# Mutating a Minibinder Against 5-Hydroxyisourate Hydrolase

The target was 5-hydroxyisourate hydrolase.

Target sequence: MSASGRPQPMGRLTTHVLDSAHGCPGHGIKIELYRVEGQQLELIATTLTNHDGRCDQPVLQGEDFRPGVYQLVFNAGDYYRARGVQLPEPAFLDQVVLRFGIASADDHYHVPLLISPYSYSTYRGS

Starting binder sequence: SYLEEIAEMLKDKDVLNSPENVDKIKKLFEKILAESEGMSPAYKEKAKKAISFVRMFQKKGPGDELLKQDLKDFLKPAVRFLDEEEIINKLNQ

Every structure and binding outcome described here came from computation rather than experiment.

## Round 1: D73L

With D73L, predicted binding to the target became far worse. Asp73, on binder helix 4, had rested against the target's Tyr123 and Gly125 and made hydrogen bonds to Ser126, including its backbone. A leucine side chain cannot form such bonds, which may explain why the variant could not be placed reliably. The starting design remained the baseline.

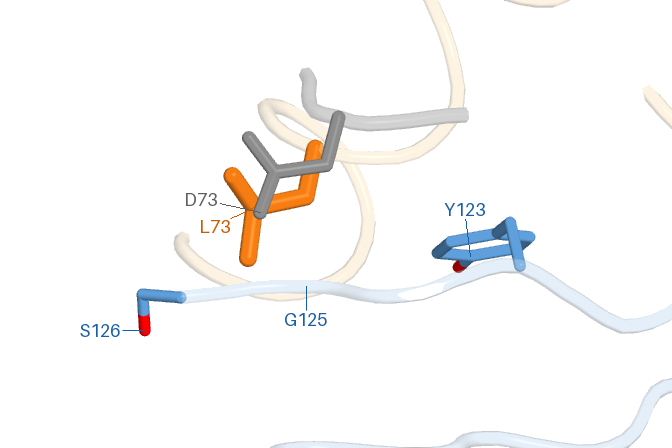
D73L, with the old side chain in gray, the new one in orange, and target residues Tyr123, Gly125 and Ser126 in blue. Throughout, dashed lines are the polar contacts of just the one model drawn; the text goes by what most predictions agree on, which may be fewer bonds.

## Round 2: D70L

The binder with D70L was predicted to fall far short of the baseline. Asp70, on helix 4, had formed hydrogen bonds to the target's His16 and His110, a salt bridge with Arg54, and a backbone hydrogen bond to Tyr123. Leucine gave no dependable binding arrangement, probably because it offered only hydrocarbon to these polar partners. Asp70 was retained.

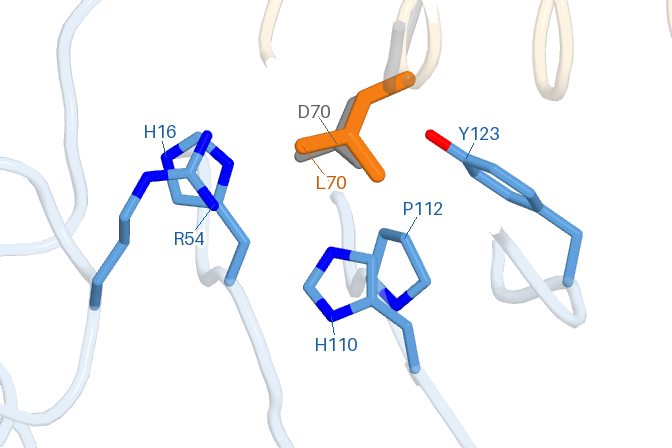
D70L, laid onto the earlier design's pose, beside target residues His16, Arg54, His110 and Tyr123.

## Round 3: M56I+P77H

M56I+P77H made predicted binding stronger. On helix 3, Ile56 covered the same target residues as methionine had: Leu18, Gly23 and Cys24. On helix 4, His77 reached the target's Tyr123, whereas proline had made no lasting contact. Binder Lys49 also traded its hydrogen bond to target Ser20 for packing. Either mutation could have supplied the gain, and both entered the baseline.

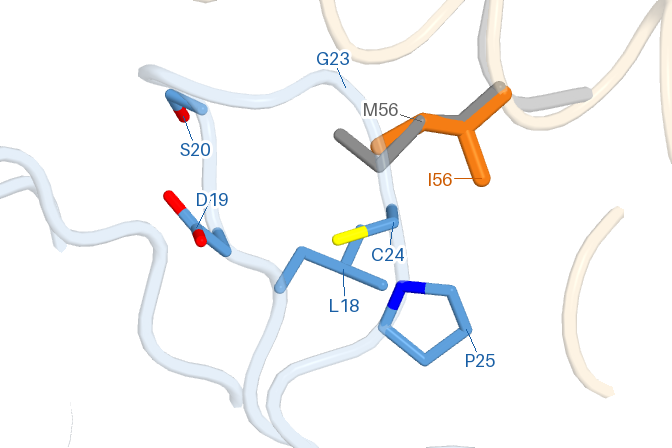
M56I beside target residues Leu18, Gly23 and Cys24.

## Round 4: K49N

When it came to K49N, modelled binding deteriorated sharply. Lys49, on helix 3, had stretched across the target's Ser20, Leu114, Ser119, Tyr120 and Ser121 and hydrogen-bonded to Ser116. Asparagine kept only the Leu114 contact, apparently being too short to span this surface. The mutation was dropped.

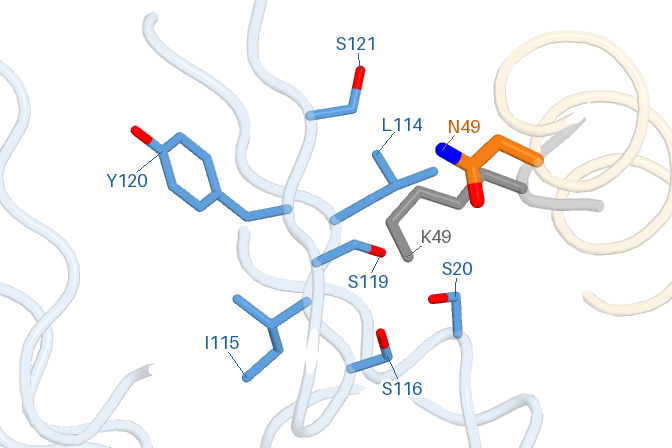
K49N among target residues Ser20, Leu114, Ser116 and Ser119 through Ser121.

## Round 5: F53L

The binder with F53L was expected to underperform the baseline by a wide margin. At this helix 3 position, both side chains met the target's Leu18 and Leu114, so the contacts alone did not explain the loss. The broad aromatic ring may have filled the space between those leucines more completely. Phe53 stayed.

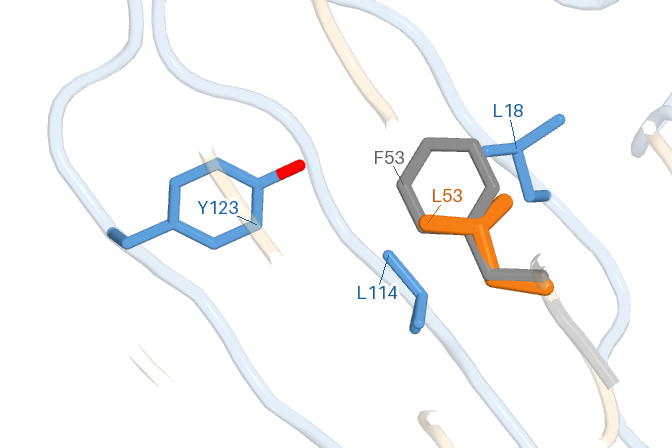
F53L with target residues Leu18, Leu114 and Tyr123.

## Round 6: D70F

D70F made computed binding much weaker. It removed the helix 4 carboxylate that had engaged the target's His16, His110 and Arg54, and no trustworthy complex emerged. An aromatic ring served no better than leucine, suggesting that added nonpolar surface could not replace those polar bonds. The baseline was unchanged.

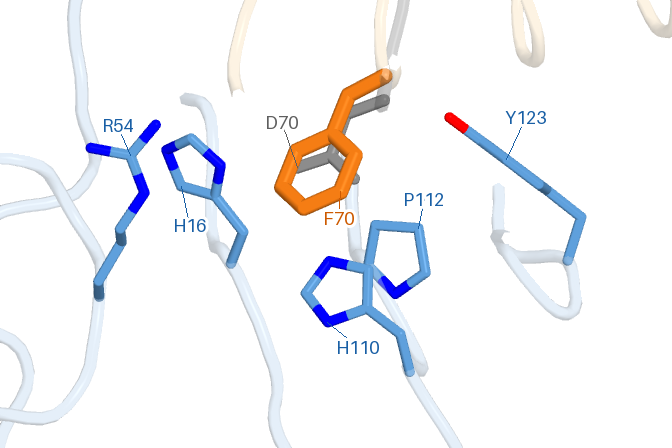
D70F near target residues His16, Arg54, His110 and Pro112.

## Round 7: L67Y

With L67Y, predicted binding improved. Leu67, on helix 4, had only grazed the target's His16 and Arg54. Tyrosine lay against His16, Leu18, Asp52 and Arg54, and hydrogen-bonded to His16 and the backbone of Asp52. A ring tipped with a hydroxyl seemed well suited to this partly polar patch.

Neighboring contacts changed too and may have contributed. The target's Arg54 switched its salt bridge from binder Asp70 to binder Asp64, a loop residue that also came near the like charge of target Asp52. Binder Leu66 gained contact with target His16. L67Y was carried forward.

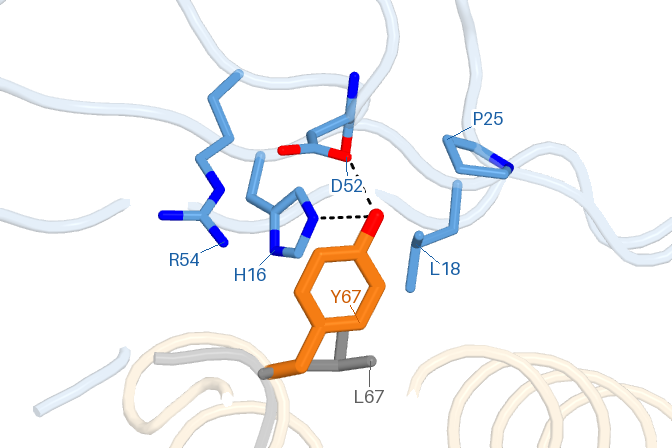
L67Y among target residues His16, Leu18, Asp52 and Arg54.

## Round 8: K59L

The binder with K59L was predicted to underperform the baseline. Lys59, on helix 3, had merely brushed the target's Gly23, and leucine found no consistent partner. Farther away, binder Leu66 lost its packing against target His16 and His110. The effect may therefore have been indirect, since the contacts at position 59 explained little. Lysine was kept.

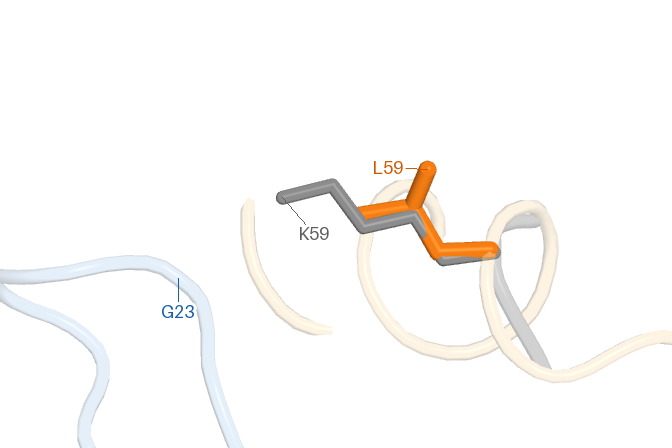
K59L with target residue Gly23.

## Round 9: K46N+D70W

K46N+D70W greatly weakened predicted binding. Lys46, on helix 3, had hydrogen-bonded to the target's Ser121, while Asp70, on helix 4, had bonded to His16, His110 and Tyr123. The variant's position on the target was left uncertain. Bulky tryptophan was a plausible cause, given the earlier results at position 70, but its effect could not be separated from that of K46N. Neither mutation was adopted.

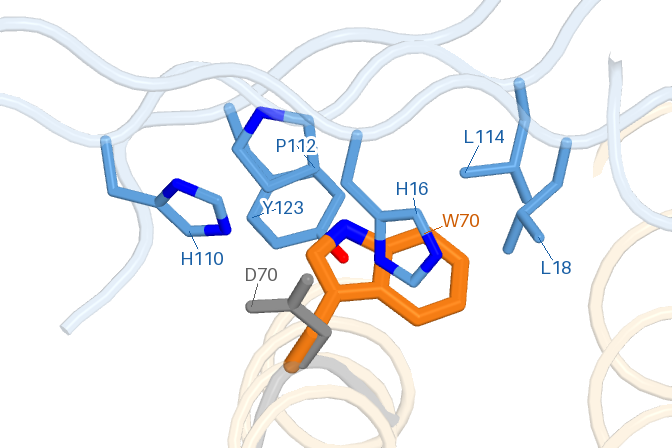
D70W, laid onto the earlier design's pose, near target residues His16, His110, Pro112 and Tyr123.

## Round 10: L66E

In the case of L66E, modelled binding got better. Leu66, on helix 4, had leaned against the target's His16, Arg54 and His110. Glutamate gave up that packing for a salt bridge with Arg54, suggesting that a complementary charge was worth more here than nonpolar contact. L66E joined M56I, P77H and L67Y in the baseline.

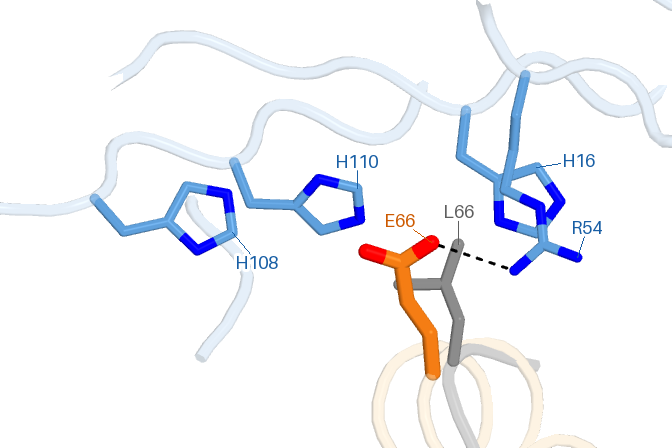
L66E beside target residues His16, Arg54, His108 and His110.

## Round 11: K49F+Q69K

The binder with K49F+Q69K trailed the baseline in predicted binding. On helix 3, Phe49 touched more of the target than lysine had, adding Ser20, Ile115 and Ser121, but lost the hydrogen bond to Ser116. On helix 4, Lys69 kept glutamine's contact with target Ser126 and added a hydrogen bond to its backbone. The extra contacts brought no net benefit, although this round could not show which mutation was responsible. Both were discarded.

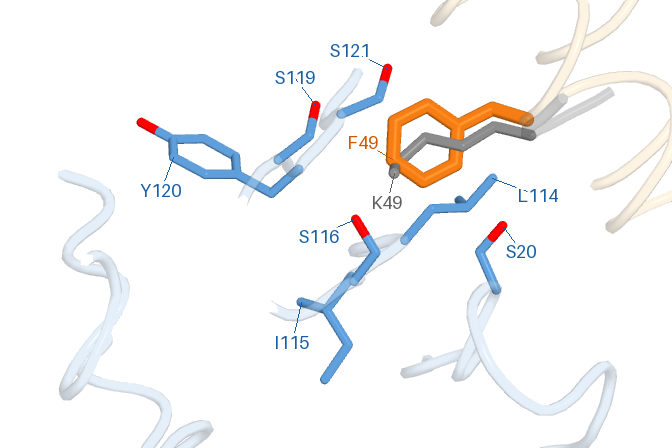
K49F among target residues Ser20, Leu114, Ile115, Ser116 and Tyr120.

## Round 12: K49I+Y67K

K49I+Y67K made computed binding far weaker. The binder shifted on the target, and position 49 on helix 3 left the target's Leu114, Ser116, Ser119 and Tyr120 for Ser20 and Gly23. On helix 4, Lys67 replaced tyrosine's packing and hydrogen bonds with a salt bridge to target Asp52. Binder Glu45 and Ser52 also lost hold of target Ser119 and Ser20, respectively. The new contacts apparently could not offset this disruption, and the pair was rejected.

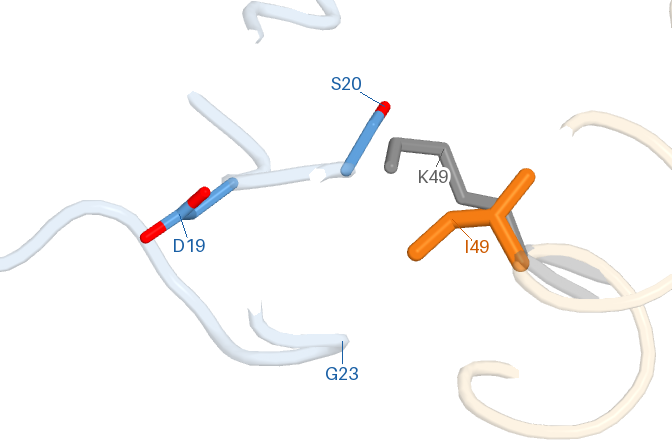
K49I, with the old binder laid onto the new pose, near target residues Asp19, Ser20 and Gly23.

## Round 13: K46E

When it came to K46E, predicted binding declined. Lys46, on helix 3, had hydrogen-bonded to the target's Ser121, which glutamate scarcely reached. Binder Lys49 rearranged, forming hydrogen bonds to target Ser119, Ser121 and the Tyr120 backbone while losing its Ser116 bond and some packing. Either change could have accounted for the decline. Lys46 remained.

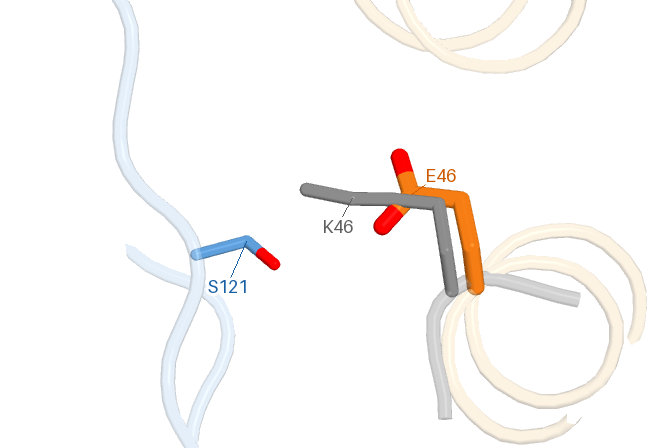
K46E with target residue Ser121.

## Round 14: Y67D+F74V

The binder with Y67D+F74V was predicted to bind far less well than the baseline. Tyr67 had engaged the target's His16, Leu18, Asp52 and Arg54, while Phe74 had covered Leu114 and Tyr123. With both rings gone from helix 4, no convincing complex was found. Lost packing was a likely cause, though the share of each mutation was unclear. Neither was kept.

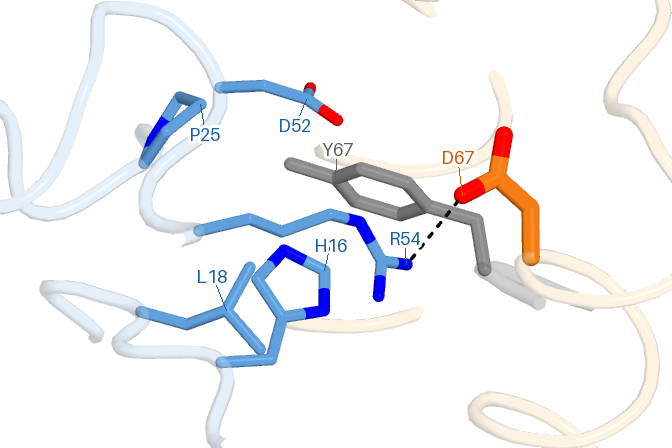
Y67D near target residues His16, Leu18, Asp52 and Arg54.

## Round 15: Y67L

Y67L made little difference to predicted binding. The restored leucine on helix 4 only skimmed the target's His16, Leu18 and Arg54, and binder Asp70 lost its hydrogen bond to His16 while gaining contact with target Pro112. These contacts did not explain why reversing an earlier gain had no clear cost. One possibility was that binder Glu66, acquired in the meantime, made tyrosine less necessary around target Arg54. The baseline kept Tyr67.

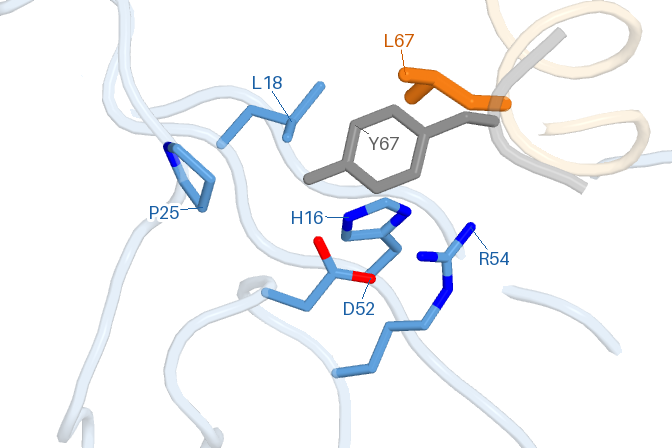
Y67L beside target residues His16, Leu18, Asp52 and Arg54.

## Round 16: F74V

With F74V alone, modelled binding became far worse. Small, branched valine probably could not reach from helix 4 to the target's Leu114 and Tyr123 as phenylalanine had, and the binder had no reliable placement. This mutation was thus sufficient for a loss like that in round 14, which left the effect of Y67D unknown. Phe74 was retained.

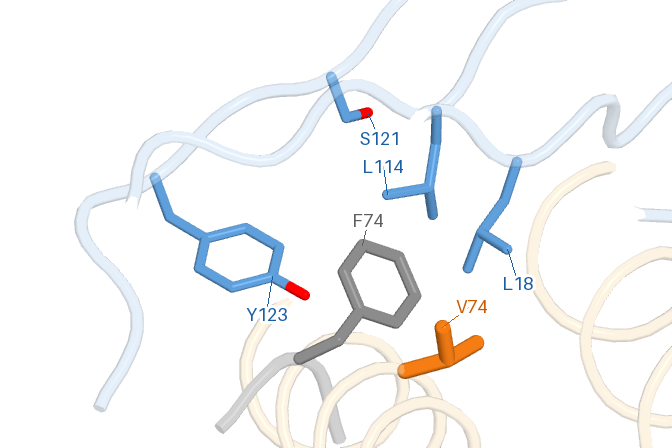
F74V with target residues Leu18, Leu114, Ser121 and Tyr123.

## Round 17: Q69K

The binder with Q69K was expected to underperform the baseline. As in round 11, lysine on helix 4 preserved the packing against target Ser126 and added a hydrogen bond to its backbone. Binder Lys49 lost contact with target Ser119, but no clear cause for the decline emerged. Since Q69K was unfavorable by itself, the loss in round 11 could not be assigned to K49F. Gln69 stayed.

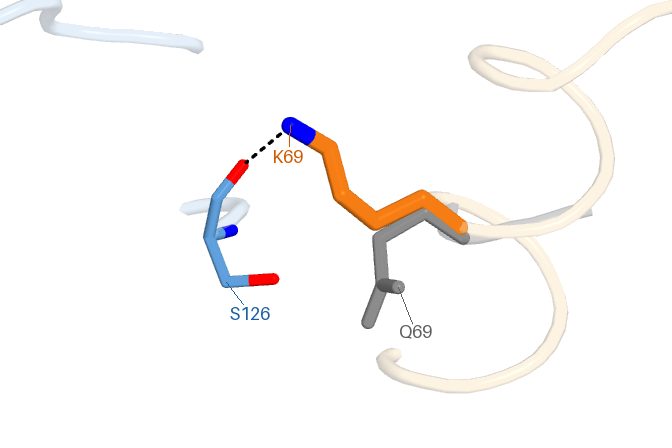
Q69K beside target residue Ser126.

## Round 18: E20K

E20K left predicted binding about the same. Position 20 lay on binder helix 2, where neither glutamate nor lysine made sustained contact with the target. The charge reversal was presumably too remote to matter, and it was not carried forward.

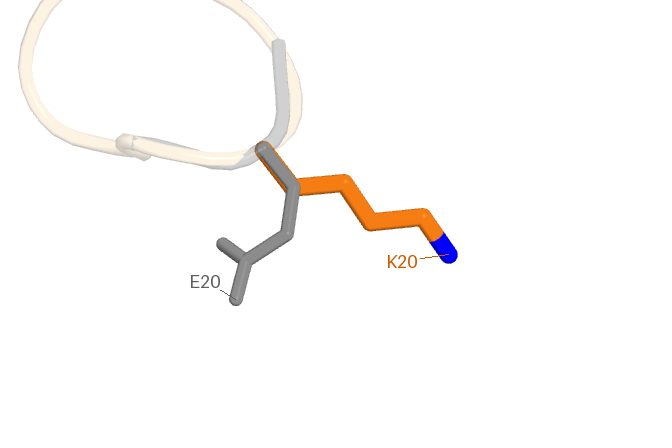
E20K, with no target residue close enough to be drawn.

## The final design and what the predictions favored

The best design carried M56I+L66E+L67Y+P77H. It was predicted to bind far better than the starting binder, and its interface was modelled with confidence.

Final binder sequence: SYLEEIAEMLKDKDVLNSPENVDKIKKLFEKILAESEGMSPAYKEKAKKAISFVRIFQKKGPGDEEYKQDLKDFLKHAVRFLDEEEIINKLNQ

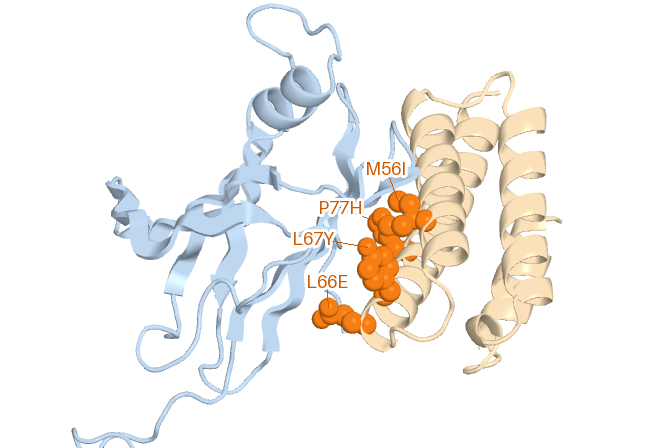
The whole final complex, with the target in pale blue, the binder in pale orange, and side chains that differ from the start as orange spheres.

Binder helices 3 and 4 carried the interface. The predictions favored phenylalanine at positions 53 and 74, over the target's Leu18, Leu114 and Tyr123. They also favored aspartate at position 70, facing target His16 and His110, and at position 73, facing target Ser126. Lysine suited positions 46 and 49, probably because it could reach and hydrogen-bond to the target's Ser121 and Ser116.

Near the target's Arg54, acidic Glu66 was preferred to leucine. Tyr67 helped when introduced, although leucine did about as well once Glu66 was present. Ile56 and His77 were supported only as a pair, and His77 had no steady contact in the final complex.

The predictions argued against shrinking either phenylalanine, making either aspartate hydrophobic, or shortening Lys49 to asparagine. K46E, K59L and Q69K were also disfavored, the last despite adding a hydrogen bond.